An aspartate stood out on the helical face of this target, a negative charge beside a patch of greasy side chains. The target was a DUF982 domain-containing protein from Paracoccaceae, and the binder was an antibody Fv. All structures and outcomes here are a model's predictions, plausible but never checked by experiment.

Target: MWSQPVVFVHEKRGLQSIKSSFEALQILDSWWTKVDGAAYKNAIIVCVSAMQGERTHEDARAAFISALIEGDIDLAPVEKS

Starting Fv: VH: QVQLQESGPGLVAPSQSLSITCTVSGFSLTSSIVNWVRQPPGKGLEWLGMIWIDGSTSYNSALKSRLSISKDNSKSQVFLKMNSLHTDDTARYYCARNGELGLLYWGQGTTLTVSS VL: DIVLTQSPASLSASVGETVTITCRASGNIRKLLAWYQQKQGKSPQLLVYYAKFLLDGVPSRFSGSGSGTQYSLKINSLQPEDFGSYYCQHSYVPPSTFGGGTKLEIK

Predicted starting complex, target first:
Amino acid sequence: MWSQPVVFVHEKRGLQSIKSSFEALQILDSWWTKVDGAAYKNAIIVCVSAMQGERTHEDARAAFISALIEGDIDLAPVEKS
Amino acid sequence: QVQLQESGPGLVAPSQSLSITCTVSGFSLTSSIVNWVRQPPGKGLEWLGMIWIDGSTSYNSALKSRLSISKDNSKSQVFLKMNSLHTDDTARYYCARNGELGLLYWGQGTTLTVSS
Amino acid sequence: DIVLTQSPASLSASVGETVTITCRASGNIRKLLAWYQQKQGKSPQLLVYYAKFLLDGVPSRFSGSGSGTQYSLKINSLQPEDFGSYYCQHSYVPPSTFGGGTKLEIK
């Protein structure tokens, strides 16, 4: 579980909020469209590595954000209510 | 630059114990997983086990009762110990570091011969 | 334990041919499958990770594919330097295992 969720807007699925490396990996594997990017590949590596105990889950969160930026996927603010 | 180097006894009699040392450089054992792999002459690769960053271990199920993996983070060394050797344990023994979701960096290996 | 069944065990081919090596897992390994090349007398070298990504520097004539329990490595337009042994390995859950290997020989 990440300390803060990542919130983003998917062009077909609308607003998404995820909070774990496992959820991020499922998104990267199932409906990512720009699959040749360096940040995309790195996000897969870091998410899997975090789940295997080689990297931190916060490292995976940062890598996933970088993949969203590379994919031109709009980030949304984390709600602080 | 990442390097791994195995060193071991070369020749050991049956029923004795094996101790092989993997000395690493270019990375820290506090941030990387190390695996042991062997290859009998003319045969395929056999995974032996691994040691996680926190020192926990996992072993090949068939060899588990005879294997022990440990490390000394401050000396940059990983140790493989195997008890009750038999001639089938004759092989080249490698240590390898994880990277890119695979065994990215390998040592050159050290040959163990188990013979009377 | 997850067993990897690699086929064929040996393969003869000519330079310029296209070959495919398969690796079947006894359970779902979620694409955590790597391919290695080993030349005579050398340490294995990682070629493919996560079933489909080529390590930097690996020629584009290599390609990996698969998911679930079925995986393959394809080599287009074989070159003299491609002959040697190939292994698959999963890293999904401990213990990790290798396939039995495929020896690729020149015809």

Numbering runs sequentially along each chain, with no antibody scheme. At the start, light-chain K31 and Y50 engaged that aspartate, target D29. Light-chain L32, Y49, Y50 and F53 joined heavy-chain L101 in covering target I44, I45 and V48, while heavy-chain CDR-H1 and CDR-H2 met the target's Q52 to E54 stretch. Each design was compared with the parent, meaning the best design so far.

Heavy-chain S32H + light-chain L32F was predicted to destabilize the complex. The serine had only grazed target E54, and the leucine had rested on target V48. Both replacements added bulk, but no reliable pose emerged to show what went wrong, and the parent stayed.

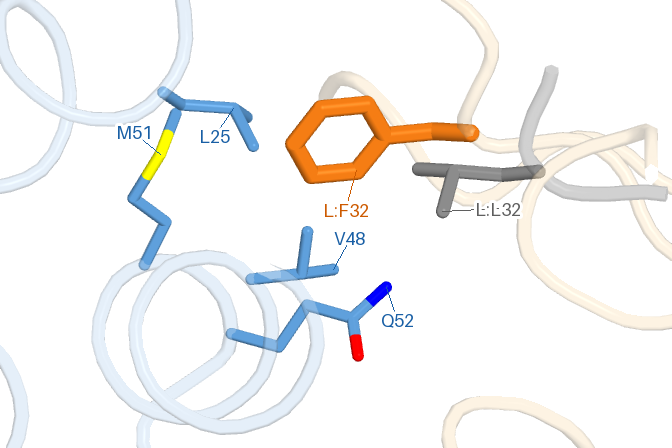
Light-chain L32F near target L25, V48, M51 and Q52, with the old side chain gray, the new one orange and target residues blue. In every panel, a dashed line is a polar contact in that particular model; the text goes by what most predictions agree on, which may be fewer bonds.

With heavy-chain I53T + light-chain K31H, computed binding went up. The isoleucine had packed against target E54, whereas threonine just brushed target G53. Histidine gave up the lysine's salt bridge and barely reached target D29. Those thinner contacts did not explain the gain, though they suggested that the salt bridge was dispensable. This became the parent.

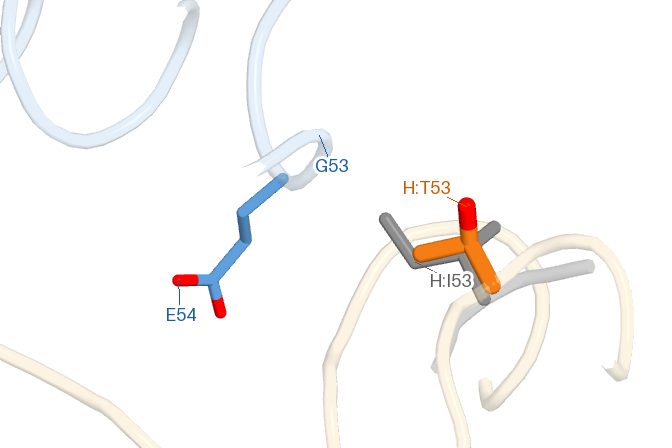
Heavy-chain I53T beside target G53 and E54.

Heavy-chain T53R + light-chain Y49I + light-chain Y50N sent computed binding sharply down and left no trustworthy pose. The threonine had hardly touched the target, but light-chain Y49 had covered target I45, and Y50 had hydrogen-bonded to target D29 while packing on it and I44. Tyrosine suits such a border between charged and greasy surface, so shortening it to asparagine was a plausible, unproven cause.

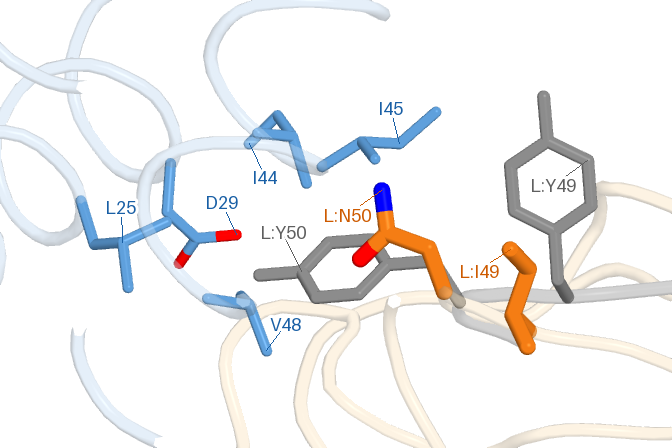
Light-chain Y50N and Y49I with target L25, D29, I44, I45 and V48.

Light-chain R30S + Y50H + S91T was predicted to destabilize the complex severely. The arginine had skimmed target Q26, and the serine's backbone had bonded to target Q52. Histidine kept a ring in place of the tyrosine but perhaps lacked the reach for target D29. Without a dependable pose, the three effects could not be separated.

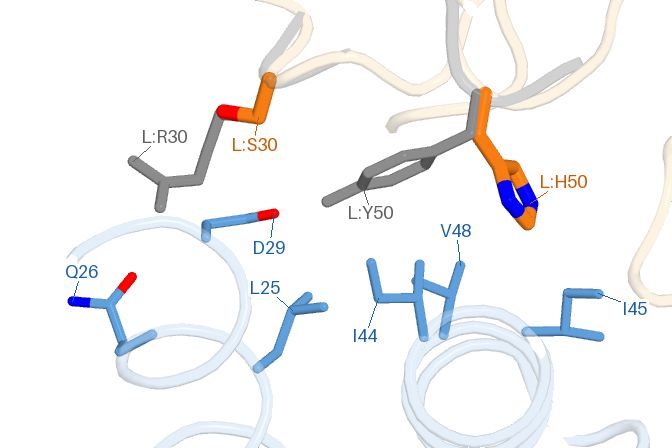
Light-chain Y50H and R30S, laid onto the parent's pose, with target L25, Q26, D29, I44, I45 and V48.

For heavy-chain S31H + light-chain F53E, computed binding fell steeply, and the model could not settle on a pose. The serine had only a marginal contact with target E54, while the phenylalanine had lain against target Y40, K41 and I44. Glutamate might look like a partner for that lysine, but it offers little to the hydrophobic surface around it.

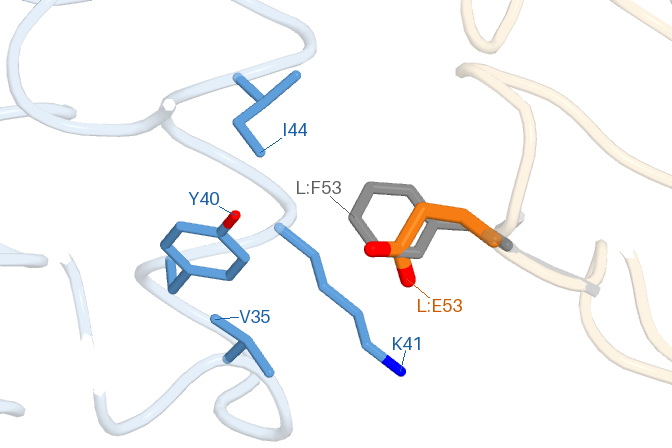
Light-chain F53E facing target V35, Y40, K41 and I44.

Heavy-chain S31K + light-chain F53E was also predicted to destabilize the complex greatly, again without a credible pose. Putting a positive charge near target E54 brought no rescue. The shared loss of the phenylalanine was the likelier cause, although both designs also enlarged heavy-chain S31.

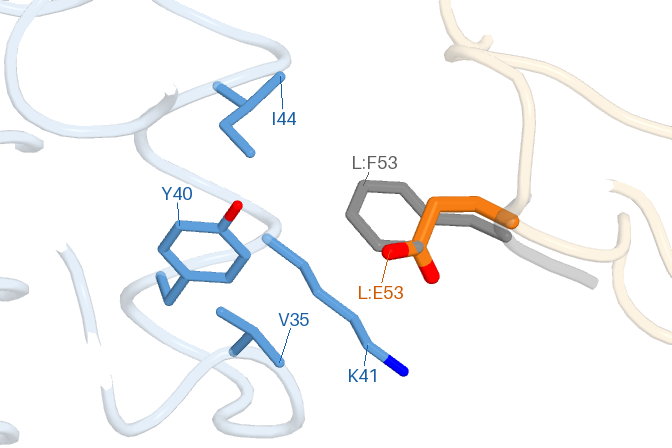
Light-chain F53E alongside target V35, Y40, K41 and I44.

Heavy-chain I33R + heavy-chain N98Y + light-chain Y49V left computed binding about level. Where isoleucine had packed on target E54, arginine formed a salt bridge and also bonded to the target Q52 backbone. The asparagine had barely met E54, whereas tyrosine packed on it and on Q52, with a hydrogen bond to the latter. Valine lost the old contact with target I45.

Elsewhere, the light chain gained bonds to target Y40 and K41, and its Y50 took over packing on target V48 from its L32. Heavy-chain W52 and light-chain S91 lost their bonds to target Q52. Gains and losses apparently cancelled, and the parent was kept.

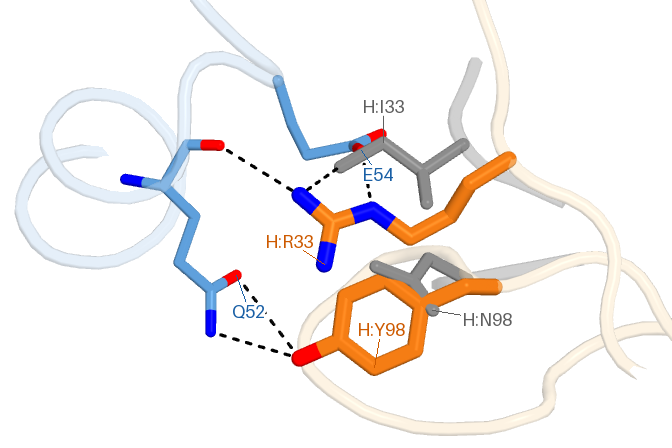
Heavy-chain I33R and N98Y next to target Q52 and E54.

Heavy-chain T53N + heavy-chain L101I + light-chain R30H brought a large drop in computed binding, with no convincing pose. The threonine and arginine had been peripheral, but the leucine had packed on target I45 and V48. Isoleucine is just as greasy yet branches nearer the backbone, so shape may have mattered here.

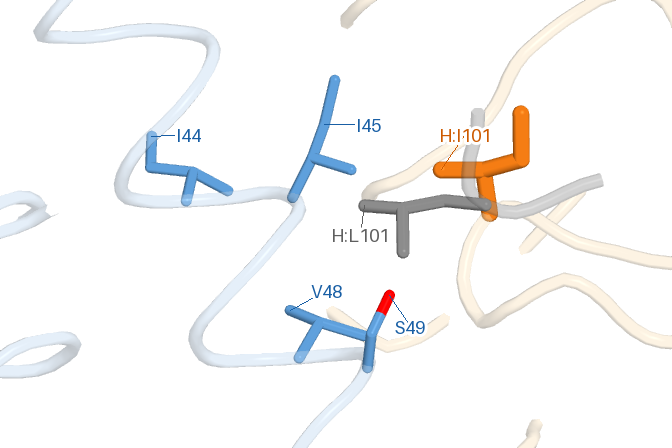
Heavy-chain L101I against target I44, I45, V48 and S49.

Heavy-chain S32H + W52R + L104G was predicted to stabilize the complex and was carried forward. Histidine grazed target E54 much as serine had. Arginine lost the tryptophan's bond to the target Q52 backbone, and position 104 had no steady contact before or after. New hydrogen bonds appeared from the heavy-chain I33 backbone to target E54 and from light-chain K52 to target Y40, so the benefit may have come from a subtle reseating of the Fv.

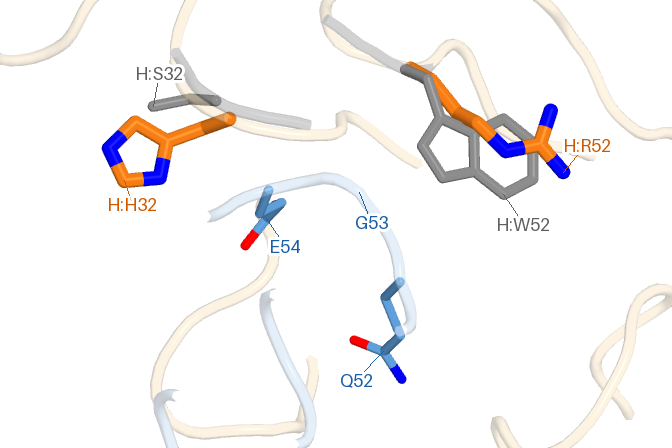
Heavy-chain W52R and S32H by target Q52, G53 and E54.

With heavy-chain S31E + heavy-chain L101D + light-chain L32Y, computed binding plunged and the pose became uncertain. Both leucines had packed on target V48, the heavy-chain one also on I45. Aspartate would be costly to bury there, tyrosine brought a polar hydroxyl to the same patch, and glutamate put like charge near target E54. Any of these could have contributed.

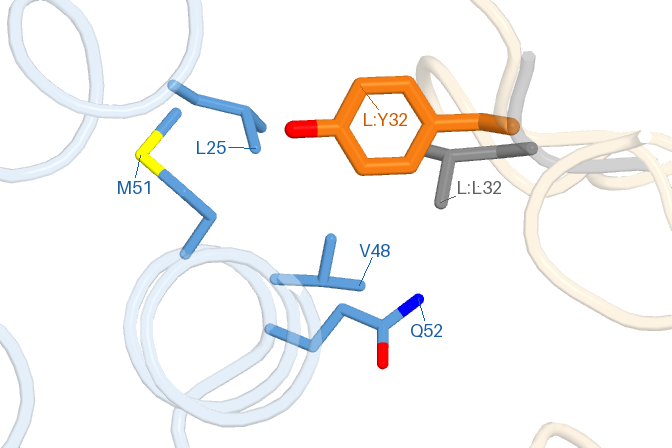
Light-chain L32Y with target L25, V48, M51 and Q52.

Heavy-chain N98G + light-chain R30K was predicted to destabilize the complex strongly, and no reliable pose was found. The asparagine had only skimmed target Q52 and E54, and the arginine target F22 and Q26. Such faint contacts did not account for the loss, though glycine might have loosened CDR-H3.

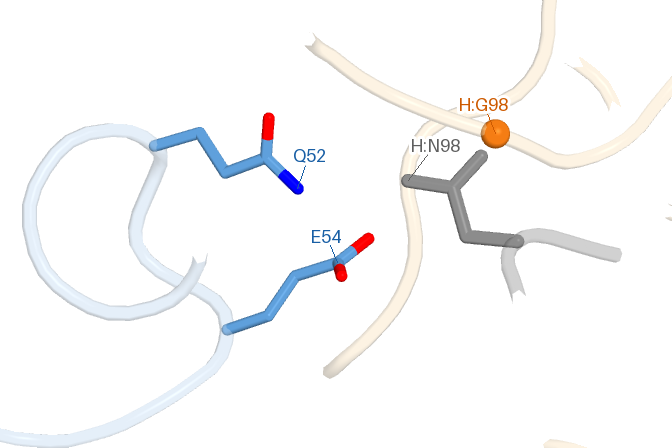
Heavy-chain N98G near target Q52 and E54.

Light-chain L32F + L55Q + V93T raised computed binding greatly and became the parent. Leucine had reached only target V48, while phenylalanine spanned L25, V48 and M51, a hydrophobic surface well suited to a broad ring. Positions 55 and 93 made no steady contact either way. Light-chain H31 now bonded to target D29, Y50 packed on target L25, and S91 gained a bond to target Q52, although F53 left target Y40.

The ring looked like the main contributor, but it was never tested alone. Light-chain L32F and heavy-chain S32H had also lowered computed binding together in the starting design, so their value evidently depended on the other residues present.

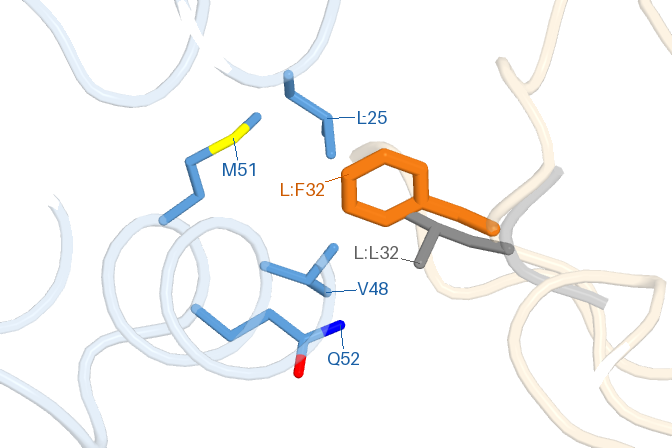
Light-chain L32F among target L25, V48, M51 and Q52.

Heavy-chain I33Y + light-chain F32I + light-chain S91T was predicted to destabilize the complex. Tyrosine still packed on target E54 but traded the backbone bond there for a bond to the target Q52 backbone. The new isoleucine reached only target V48, and threonine held Q52 through its backbone alone. Light-chain F53 regained target Y40, but light-chain H31 lost its bond to target D29 and heavy-chain T53 its bond to the target G53 backbone. The shrunken coverage fitted the idea that this parent benefited from the phenylalanine.

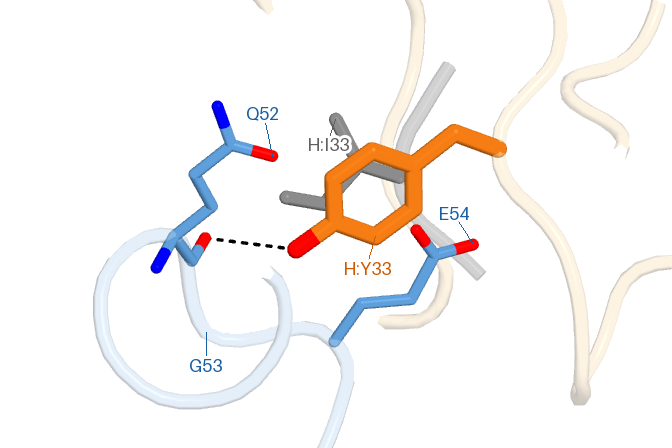
Heavy-chain I33Y beside target Q52, G53 and E54.

For heavy-chain S31E + heavy-chain T53Y + light-chain F53M, computed binding went far down, with no dependable pose. The design put an acid near target E54, removed the hydroxyl that had bonded to target G53, and replaced the ring on target K41 and I44 with a flexible chain. Methionine might have packed less well despite being hydrophobic, but its effect was not isolated.

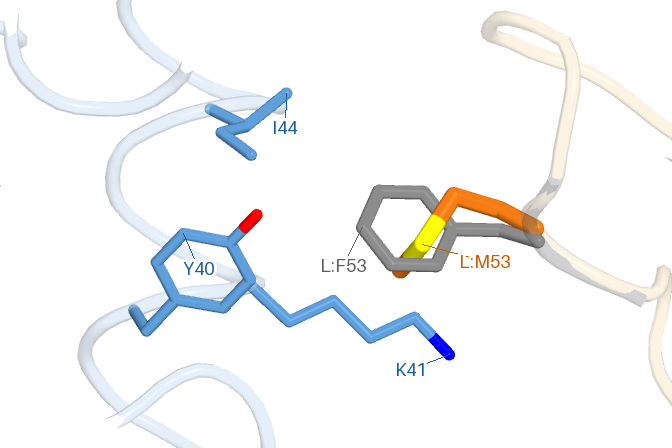
Light-chain F53M, laid onto the parent's pose, with target Y40, K41 and I44.

Heavy-chain T53V + light-chain R30Y was predicted to stabilize the complex. Valine exchanged the bond to target G53 for packing on E54. Tyrosine packed on target F22 as arginine had, perhaps more favorably as one aromatic against another. Heavy-chain H32 and I33 added packing on target E54 and Q52, respectively, and heavy-chain R52 bonded to the target Q52 backbone.

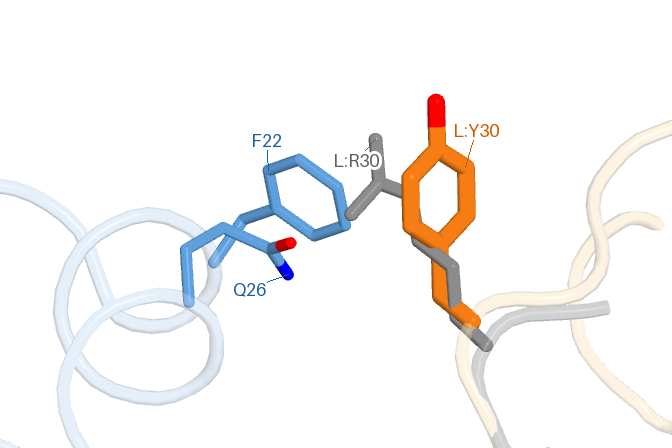
Light-chain R30Y next to target F22 and Q26.

That design was the best overall, with a confidently modelled interface and computed binding far above the start. It carried heavy-chain S32H + W52R + I53V + L104G and light-chain R30Y + K31H + L32F + L55Q + V93T.

Final Fv: VH: QVQLQESGPGLVAPSQSLSITCTVSGFSLTSHIVNWVRQPPGKGLEWLGMIRVDGSTSYNSALKSRLSISKDNSKSQVFLKMNSLHTDDTARYYCARNGELGLGYWGQGTTLTVSS VL: DIVLTQSPASLSASVGETVTITCRASGNIYHFLAWYQQKQGKSPQLLVYYAKFLQDGVPSRFSGSGSGTQYSLKINSLQPEDFGSYYCQHSYTPPSTFGGGTKLEIK

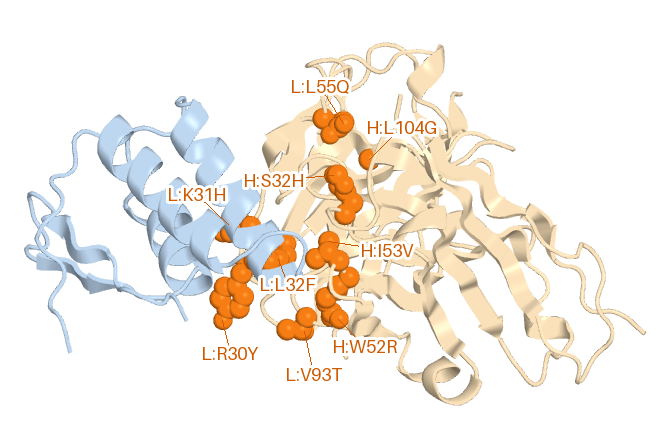
The final complex, with the target pale blue, the binder pale orange and side chains that differ from the start as orange spheres.

Taken together, the predictions favored broad hydrophobic coverage of the target's helices. That meant light-chain F32 over target L25, V48 and M51, light-chain F53 on target K41 and I44, heavy-chain L101 on target I45 and V48, and light-chain Y30 on target F22. Target D29 was well served by hydrogen bonds from light-chain Y50 and H31, without a salt bridge. Around target Q52 to E54, they favored light-chain S91 as a hydrogen-bond partner and compact, branched side chains at heavy-chain 33 and 53.

The predictions argued against acids on the greasy patch and against replacing light-chain Y50, light-chain F53, or heavy-chain S31 or L101, even with similar residues. Since every replacement came with others, these preferences remain inferences about combinations.